# Redesigning a nanobody against an invasion associated locus B protein

The starting design is a 121-residue nanobody that lays its CDR3 loop across the β-strands of its target, an invasion associated locus B family protein from Pseudohoeflea suaedae. Every structure and outcome here is computed, with nothing measured in a lab.

Target: MRDRLTMSRLIAAAIVAITSALPTTLRAEDSNGASAITEVHGDWTVSCRQAKGRAKDATDSAAKTLCTMSQQQVTDKRQHVISMELRLLDGQLRGALVMPFGLALAAGTSLQIDKAESMGPLPFSTCLPAGCIVPVVVTSAQLAALRSGQQLSVNATALSKQPVLLSISLKGFAATYDRLTALAAE

Starting nanobody: QVQLVESGGGLVQAGDSLRLSCAASGLDISTANMGWFRQAPGREREFVASIDSTDEAFYGTDSVKGRFAISRDNAKNTMYLQMNSLKPEDTAVYYCAASDYPGRFLLFDYWGQGTQVTVSS

Predicted complex (target, then binder):
Amino acid sequence: MRDRLTMSRLIAAAIVAITSALPTTLRAEDSNGASAITEVHGDWTVSCRQAKGRAKDATDSAAKTLCTMSQQQVTDKRQHVISMELRLLDGQLRGALVMPFGLALAAGTSLQIDKAESMGPLPFSTCLPAGCIVPVVVTSAQLAALRSGQQLSVNATALSKQPVLLSISLKGFAATYDRLTALAAE
Amino acid sequence: QVQLVESGGGLVQAGDSLRLSCAASGLDISTANMGWFRQAPGREREFVASIDSTDEAFYGTDSVKGRFAISRDNAKNTMYLQMNSLKPEDTAVYYCAASDYPGRFLLFDYWGQGTQVTVSS
Repeated sequence: MRDRLTMSRLIAAAIVAITSALPTTLRAEDSNGASAITEVHGDWTVSCRQAKGRAKDATDSAAKTLCTMSQQQVTDKRQHVISMELRLLDGQLRGALVMPFGLALAAGTSLQIDKAESMGPLPFSTCLPAGCIVPVVVTSAQLAALRSGQQLSVNATALSKQPVLLSISLKGFAATYDRLTALAAE
Repeated sequence: QVQLVESGGGLVQAGDSLRLSCAASGLDISTANMGWFRQAPGREREFVASIDSTDEAFYGTDSVKGRFAISRDNAKNTMYLQMNSLKPEDTAVYYCAASDYPGRFLLFDYWGQGTQVTVSS
């Protein structure tokens, strides 16, 4: 990410900024010249870039803004623990959990928003160099719970058969989701 | 519509080389995450290699890394998998995959129909 902009260059709505802290917004261009946006809201980040298709159908040549919201957790030694990446596809929030290695993949992964009923188990899809992937499709009811929740608990099973409990903070999830939808519509 | 079309598969002898191609339309591969997967009969689909939007390459196993090389030609909008020193265990249907969203950990959204590679001993 390249630091080309500061918050002082944002044209803020001046009318009623009574007590709101503005989120940090950074704009940069990647090495391919495409515009990129990165915004941090609490523990979540929305990242966007312009994508240009080389469409076989000439009517679909317009640039599109493609956005992903994510959270990544690392240890004190900066080793990856768990991350979640989500995007809007056809109006529905979908994506993946990236889980650590060393899990009993056949057991899947269960999710729980705060103290709500557990969801899953969700199956693992494959393991990539960054970790083992669990696809996620978020229903409208689950989205409402995530927007109002504090923590997403992630339950898996180690190869030793011991339970593994990880968590994903929902601090800033609602704000990041609102930006995701707004930026994807532009 | 995004379409990915694999080609270059076939029947070869152990020790031979093949180059697979993945021609893309409806998607600019220069800014996409691209990957190769393979599926042998009776086995689950496995990751072979990927190349991200910054041209960084990743490989599934050390055996593949030493023998296979992923690349792309942005002018032809085509990704390649160069496969050297082929072994009978490399026999599989090879699939090209792509995603144009930011991030490296998302599922690939677009898939080709596959090309068969058969390596006889």

Numbering is sequential along each chain, with no antibody scheme. In CDR3, Tyr101, Pro102, Phe105 and Leu107 pack against the target, and Asp109 forms a salt bridge with target Arg87. From the framework, Phe47 rests on target Leu128 and Pro129.

Each variant mutates the running best, initially this design, and is compared with it. Residues are the nanobody's unless marked as the target's.

## p.Asp100Glu and p.Arg104Pro

In CDR3, Asp100 packs on target Leu66, while Arg104 grazes target Glu85. Predicted affinity is higher, and both mutations carry forward.

Glu100 keeps the packing, adds a salt bridge to target Lys64 and hydrogen-bonds through backbone to target Arg49. The longer acid probably reaches the lysine more easily. Pro104 still only grazes its neighbor but may stiffen the loop, so either mutation could contribute.

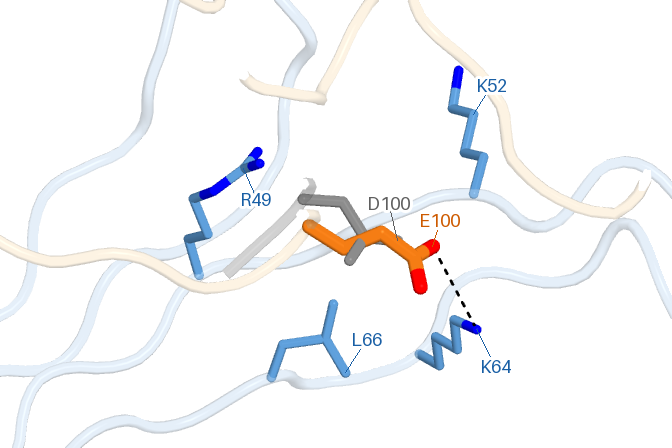
The p.Asp100Glu site with target Arg49, Lys64 and Leu66, showing the old side chain in gray, the new in orange and target residues in blue. Each close-up shows one of several predicted models, with close polar atoms joined by dashes; a bond that most other predictions lack is treated as absent in the text.

## p.Ala57Thr

Ala57, in CDR2, has no steady target contact. The predicted effect is positive, so Thr57 joins the running best.

It makes no steady contact either. Pro102 gains packing on target Cys67, but the contacts leave the improvement largely unexplained.

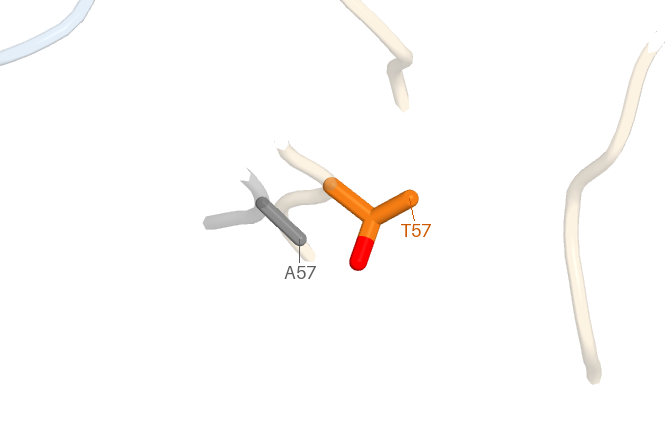
The p.Ala57Thr site, with no target residue close enough to draw.

## p.Gly26Trp and p.Asp28Gln

In CDR1, Gly26 shares a backbone hydrogen bond with target Arg54, and Asp28 packs on target Lys52. Predicted binding is reduced, and neither mutation is kept.

Trp26 trades that bond for packing on target Lys56, while Gln28 stays on target Lys52. Phe105 and Asp109 lose some packing too. Added bulk and lost negative charge may both suit this basic loop poorly.

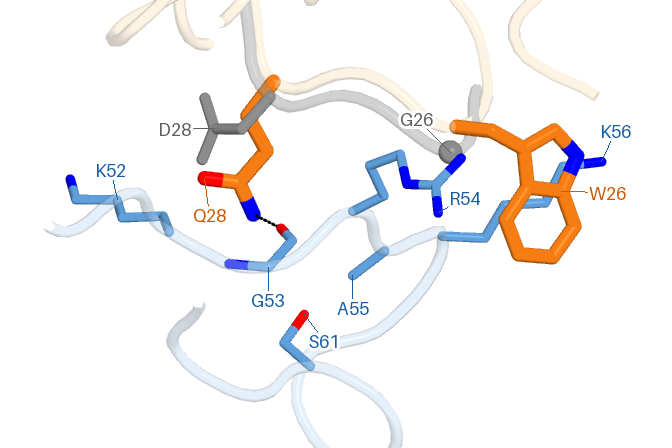
Mutations p.Gly26Trp and p.Asp28Gln beside target Lys52, Arg54 and Lys56.

## p.Asn33Trp, p.Pro104Lys and p.Phe105Ile

Asn33 in CDR1 hydrogen-bonds to target Arg4, and Pro104 now packs on target Glu85. Phe105 covers target Gln72, His80, Ser83, Glu85, Val98 and Ala130. This variant is far less likely to bind, by the model, and is dropped.

No reliable placement emerges, so the loss cannot be traced to one mutation.

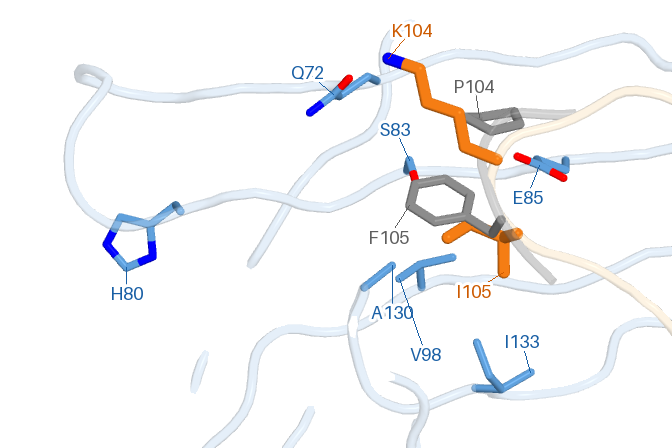
Mutations p.Pro104Lys and p.Phe105Ile with target Gln72, Glu85 and Val98.

## p.Pro104Phe

Here only Pro104, resting on target Glu85, changes. Predicted affinity is lower, and proline stays.

Phe104 merely skims that glutamate, and Phe105 loses its backbone hydrogen bond to it. Proline's constrained backbone likely helps position its neighbor.

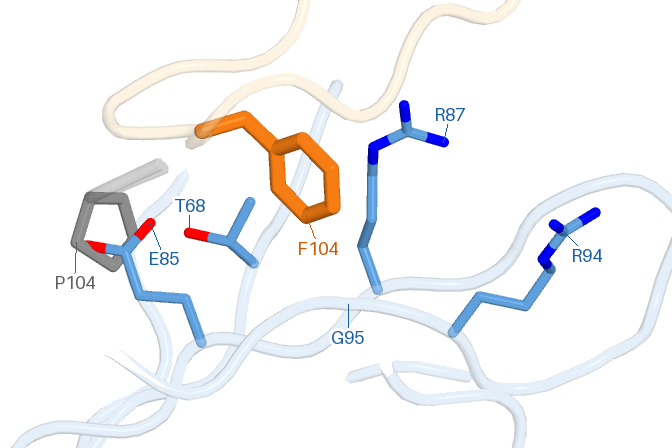
The p.Pro104Phe site near target Glu85 and Arg87, with the old binder laid onto the new pose.

## p.Glu56His and p.Tyr101Arg

Glu56 in CDR2 makes no steady contact. Tyr101 packs on target Leu66, Arg87 and Leu89 and hydrogen-bonds to the backbone of target Leu88. The predicted effect is strongly negative, and the running best stands.

The model cannot place this variant confidently. Arg101 is the likelier cause, putting positive charge among leucines and beside another arginine.

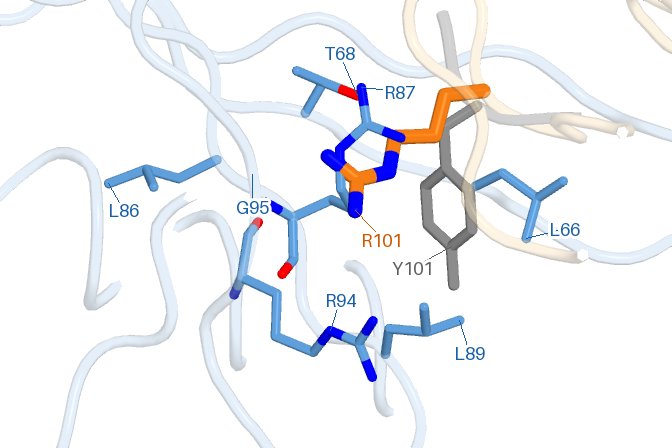
The p.Tyr101Arg site among target Leu66, Arg87 and Leu89, with the variant laid onto the earlier pose.

## p.Ile29Val, p.Ser53Asn and p.Phe58Ser

Ile29 in CDR1 and Ser53 and Phe58 in CDR2 have no steady target contacts at this stage. Predicted binding is improved, and all three mutations carry forward.

Asn53 gains a hydrogen bond through backbone with target Asn32, Ser58 brushes target Pro129, and Val29 stays clear. The new bond may help, though nothing isolates it, and Asp109 and Tyr110 lose packing.

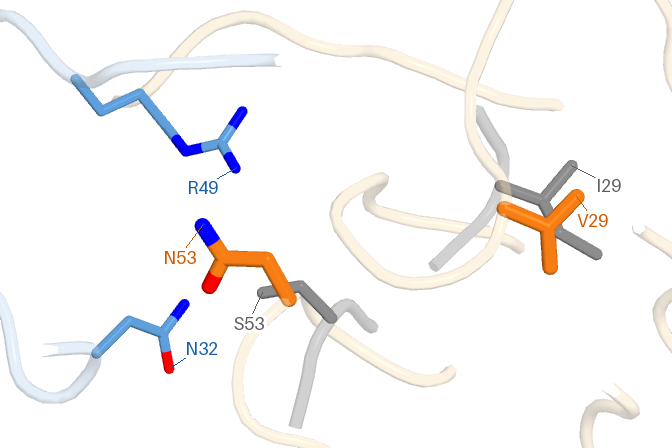
Mutations p.Ile29Val and p.Ser53Asn with target Asn32 and Arg49.

## p.Asp28Tyr, p.Thr54Tyr and p.Pro102Thr

Asp28 skims target Lys52 and Arg54, and Thr54 skims target Ser31. Pro102 nestles among target Cys48, Arg49, Leu66, Cys67 and Thr68, with a backbone hydrogen bond to the last. Predicted affinity is much lower, and the set is discarded.

The nanobody shifts. Thr102 only hydrogen-bonds to target Arg49, which Tyr54 grazes, while Tyr28 packs on target Arg54 and Ala55. Losing proline's snug fit is the plausible main cost.

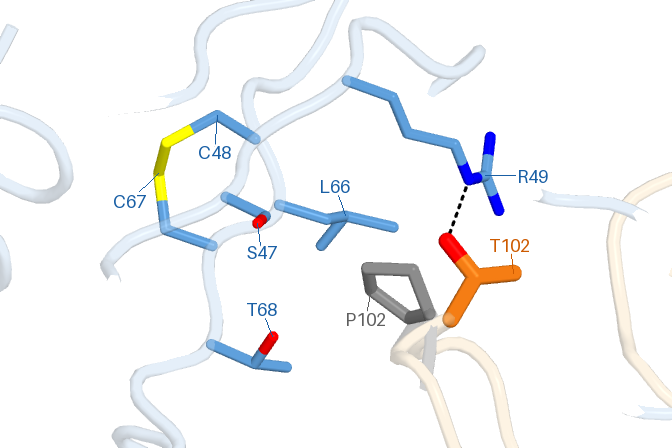
The p.Pro102Thr site with target Cys48, Arg49, Leu66 and Thr68.

## p.Gly26Trp and p.Tyr110Leu

Gly26 now just brushes target Arg54, as Tyr110 in CDR3 does target Leu89. The model rates this variant less likely to bind, so both residues stay.

Trp26 adds no real packing, Leu110 has no steady contact, and Pro104 loses its packing on target Glu85. A new hydrogen bond from Ser99 to target Arg87 apparently does not compensate.

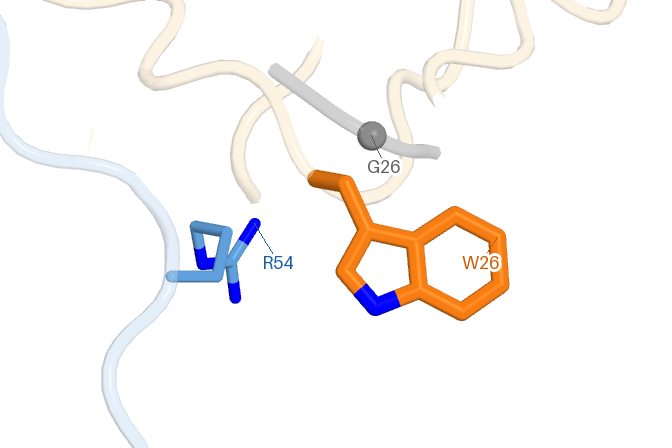
The p.Gly26Trp site beside target Arg54.

## p.Ser58Asn, p.Leu106Thr and p.Tyr110Leu

Ser58, Leu106 and Tyr110 lightly touch target Pro129, Leu128 and Leu89, respectively. The predicted effect is negative, leaving the running best in place.

Asn58 packs on the proline, Thr106 remains marginal, and Leu110 again falls out of contact. Tyr101 loses its hydrogen bond to target Leu88, which may outweigh the added packing.

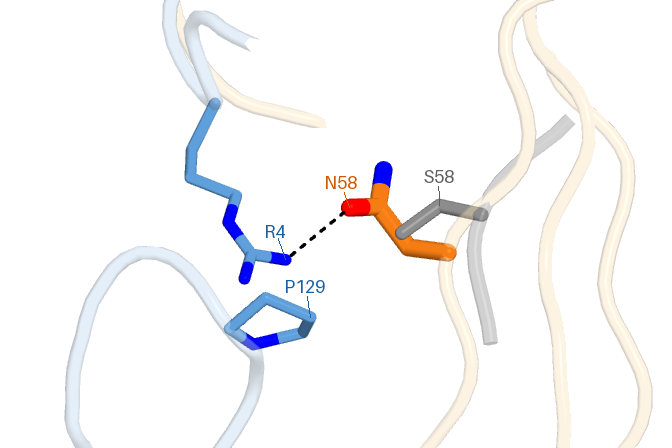
The p.Ser58Asn site with target Arg4 and Pro129.

## p.Gly103Glu

Gly103, between the CDR3 prolines, grazes target Glu85. Predicted binding is sharply reduced, and glycine is retained.

Glu103 also only grazes it, but Tyr101, Pro102 and Phe105 each lose packing, while Leu107 gains some. The loop may need glycine's backbone freedom, and neighboring acids may repel.

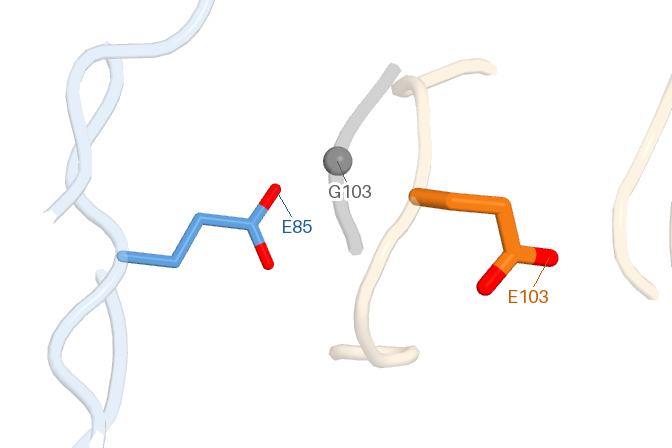
The p.Gly103Glu site next to target Glu85.

## p.Thr54Ser and p.Phe105Asn

Thr54 brushes target Ser31, while Phe105 covers the mixed polar and nonpolar patch around target Ser83, Glu85 and Val98. This variant is more likely to bind, by the model, and becomes the running best.

Asn105 keeps the backbone bond and the packing on target Val98 and Ala130, and adds hydrogen bonds to target Ser83 and Glu85. Its amide plausibly satisfies polar groups that a phenyl ring only covers. Ser54 makes no steady contact, though it may contribute, and Phe108 gains packing on target Leu128.

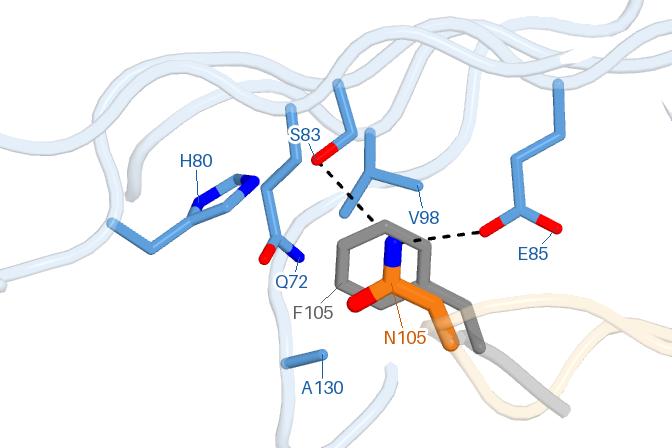
The p.Phe105Asn site with target Ser83, Glu85, Val98 and Ala130.

## p.Ser99Ile and p.Phe108Tyr

In CDR3, Ser99 skims target Arg87 and Phe108 packs on target Leu128. Predicted affinity is far lower, and neither mutation survives.

No trustworthy pose results. A branched side chain at 99 might crowd the loop's base, or the new hydroxyl might sit poorly against leucine.

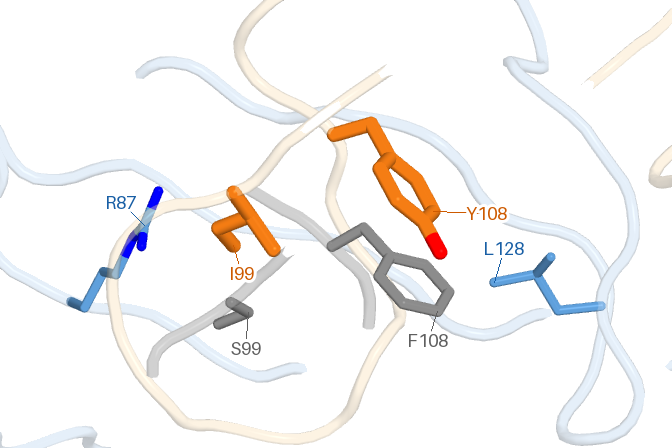
Mutations p.Ser99Ile and p.Phe108Tyr with target Arg87 and Leu128.

## p.Asp28Gly, p.Ser99Phe and p.Leu106Asp

Asp28 now forms a salt bridge with target Arg54, while Ser99 and Leu106 brush target Arg87 and Leu128. The predicted effect is heavily negative, so the running best holds.

The model finds no convincing arrangement. Removing the salt bridge, enlarging position 99 and putting charge near a leucine could each be responsible.

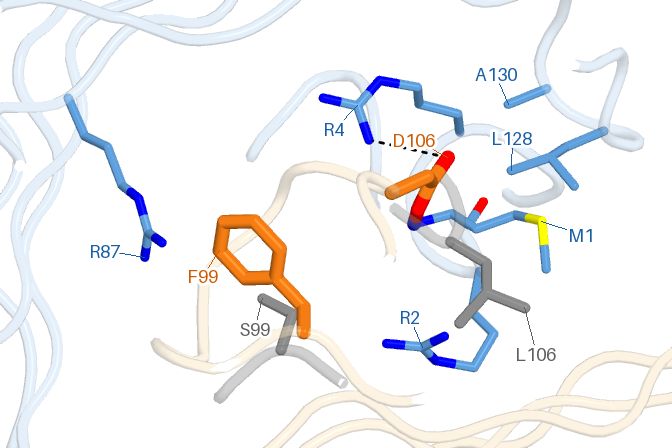
Mutations p.Ser99Phe and p.Leu106Asp with target Arg87, Leu128 and Ala130.

## p.Pro104Phe and p.Asn105Phe

Pro104 packs on target Ser70 and Glu85, and Asn105 hydrogen-bonds to target Ser83 and Glu85. Predicted binding is reduced, and the pair is set aside.

Phe104 packs on target Gln72, and both phenylalanines make backbone bonds to target Glu85, but asparagine's side-chain bonds are gone. That fits a polar preference at 105, although p.Pro104Phe is unfavorable alone too.

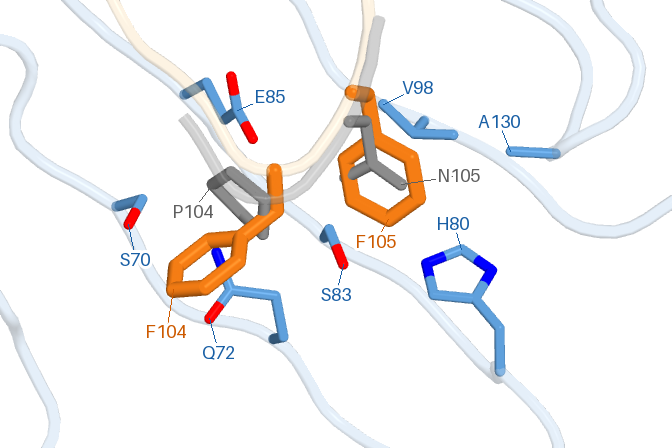
Mutations p.Pro104Phe and p.Asn105Phe with target Ser70, Gln72, Ser83 and Glu85.

## p.Leu27Asp, p.Tyr101Ala and p.Asn105His

Leu27 in CDR1 grazes target Arg54, Tyr101 lies between target Leu66 and Leu89, and Asn105 bonds to target Ser83 and Glu85. By the model, this variant is much less likely to bind, and it goes no further.

Its placement is uncertain. Stripping away the tyrosine ring seems the greatest loss, though the other mutations could add to it.

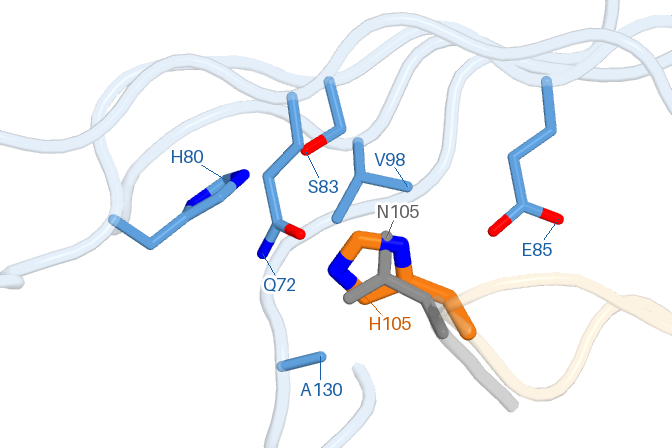
The p.Asn105His site with target Ser83, Glu85 and Val98.

## p.Gly26Pro, p.Pro102Tyr and p.Asp109Glu

Gly26 skims target Lys64, Pro102 fits against target Ser47, Cys48, Arg49 and Leu66, and Asp109 pairs with target Arg87. Predicted affinity drops steeply, and nothing carries forward.

Again there is no dependable pose. Tyrosine may be too large for proline's niche, but the mutations cannot be separated.

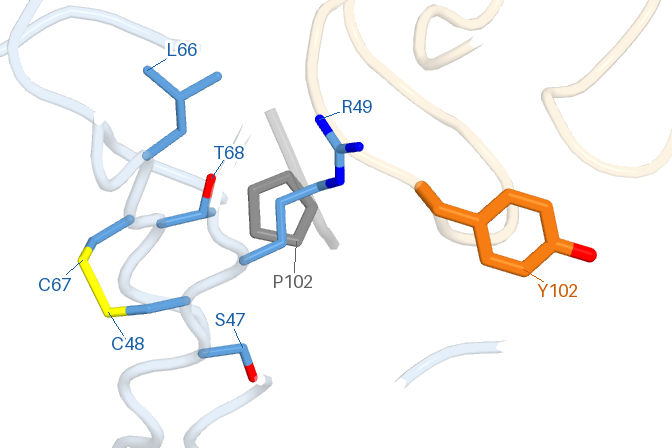
The p.Pro102Tyr site with target Cys48, Arg49 and Leu66, with the variant laid onto the earlier pose.

## The resulting design

The overall best is the variant that adds p.Thr54Ser and p.Phe105Asn to p.Asp100Glu, p.Arg104Pro, p.Ala57Thr, p.Ile29Val, p.Ser53Asn and p.Phe58Ser. Its predicted binding is greatly improved over the start, with a confidently modelled interface.

Final nanobody: QVQLVESGGGLVQAGDSLRLSCAASGLDVSTANMGWFRQAPGREREFVASIDNSDETSYGTDSVKGRFAISRDNAKNTMYLQMNSLKPEDTAVYYCAASEYPGPNLLFDYWGQGTQVTVSS

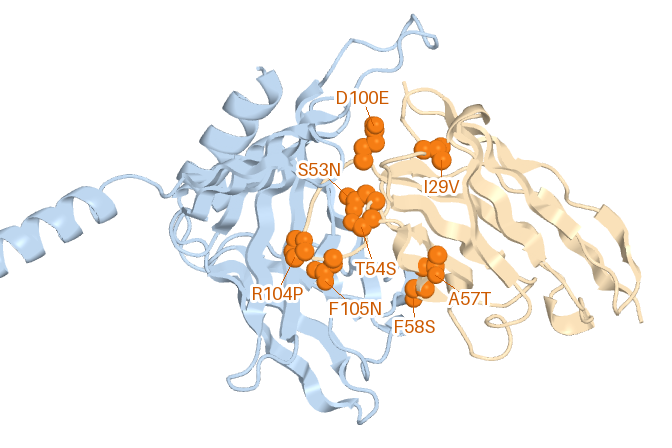
The final complex, with the target pale blue, the binder pale orange and side chains that differ from the start as orange spheres.

## What this target wants

The predictions favor a CDR3 built on aromatic Tyr101 against target Leu66 and Leu89, compact Pro102 against target Cys48 and Arg49, then glycine at 103 and proline at 104. A small amide at 105 appears to suit target Ser83 and Glu85.

Around this core, they favor acids facing the target's basic residues: Asp28 to target Arg54, Glu100 to target Lys64 and Asp109 to target Arg87. Hydrophobic support comes from Leu107 on target Ala96 and Ile133, and from Phe37, Phe47 and Phe108 on target Leu128.

They disfavor glutamate at 103 and phenylalanine at 104, each tested alone. Evidence from combined mutations also argues, less firmly, against replacing Tyr101, Pro102 or Tyr110, and against adding bulk at 26 or 99.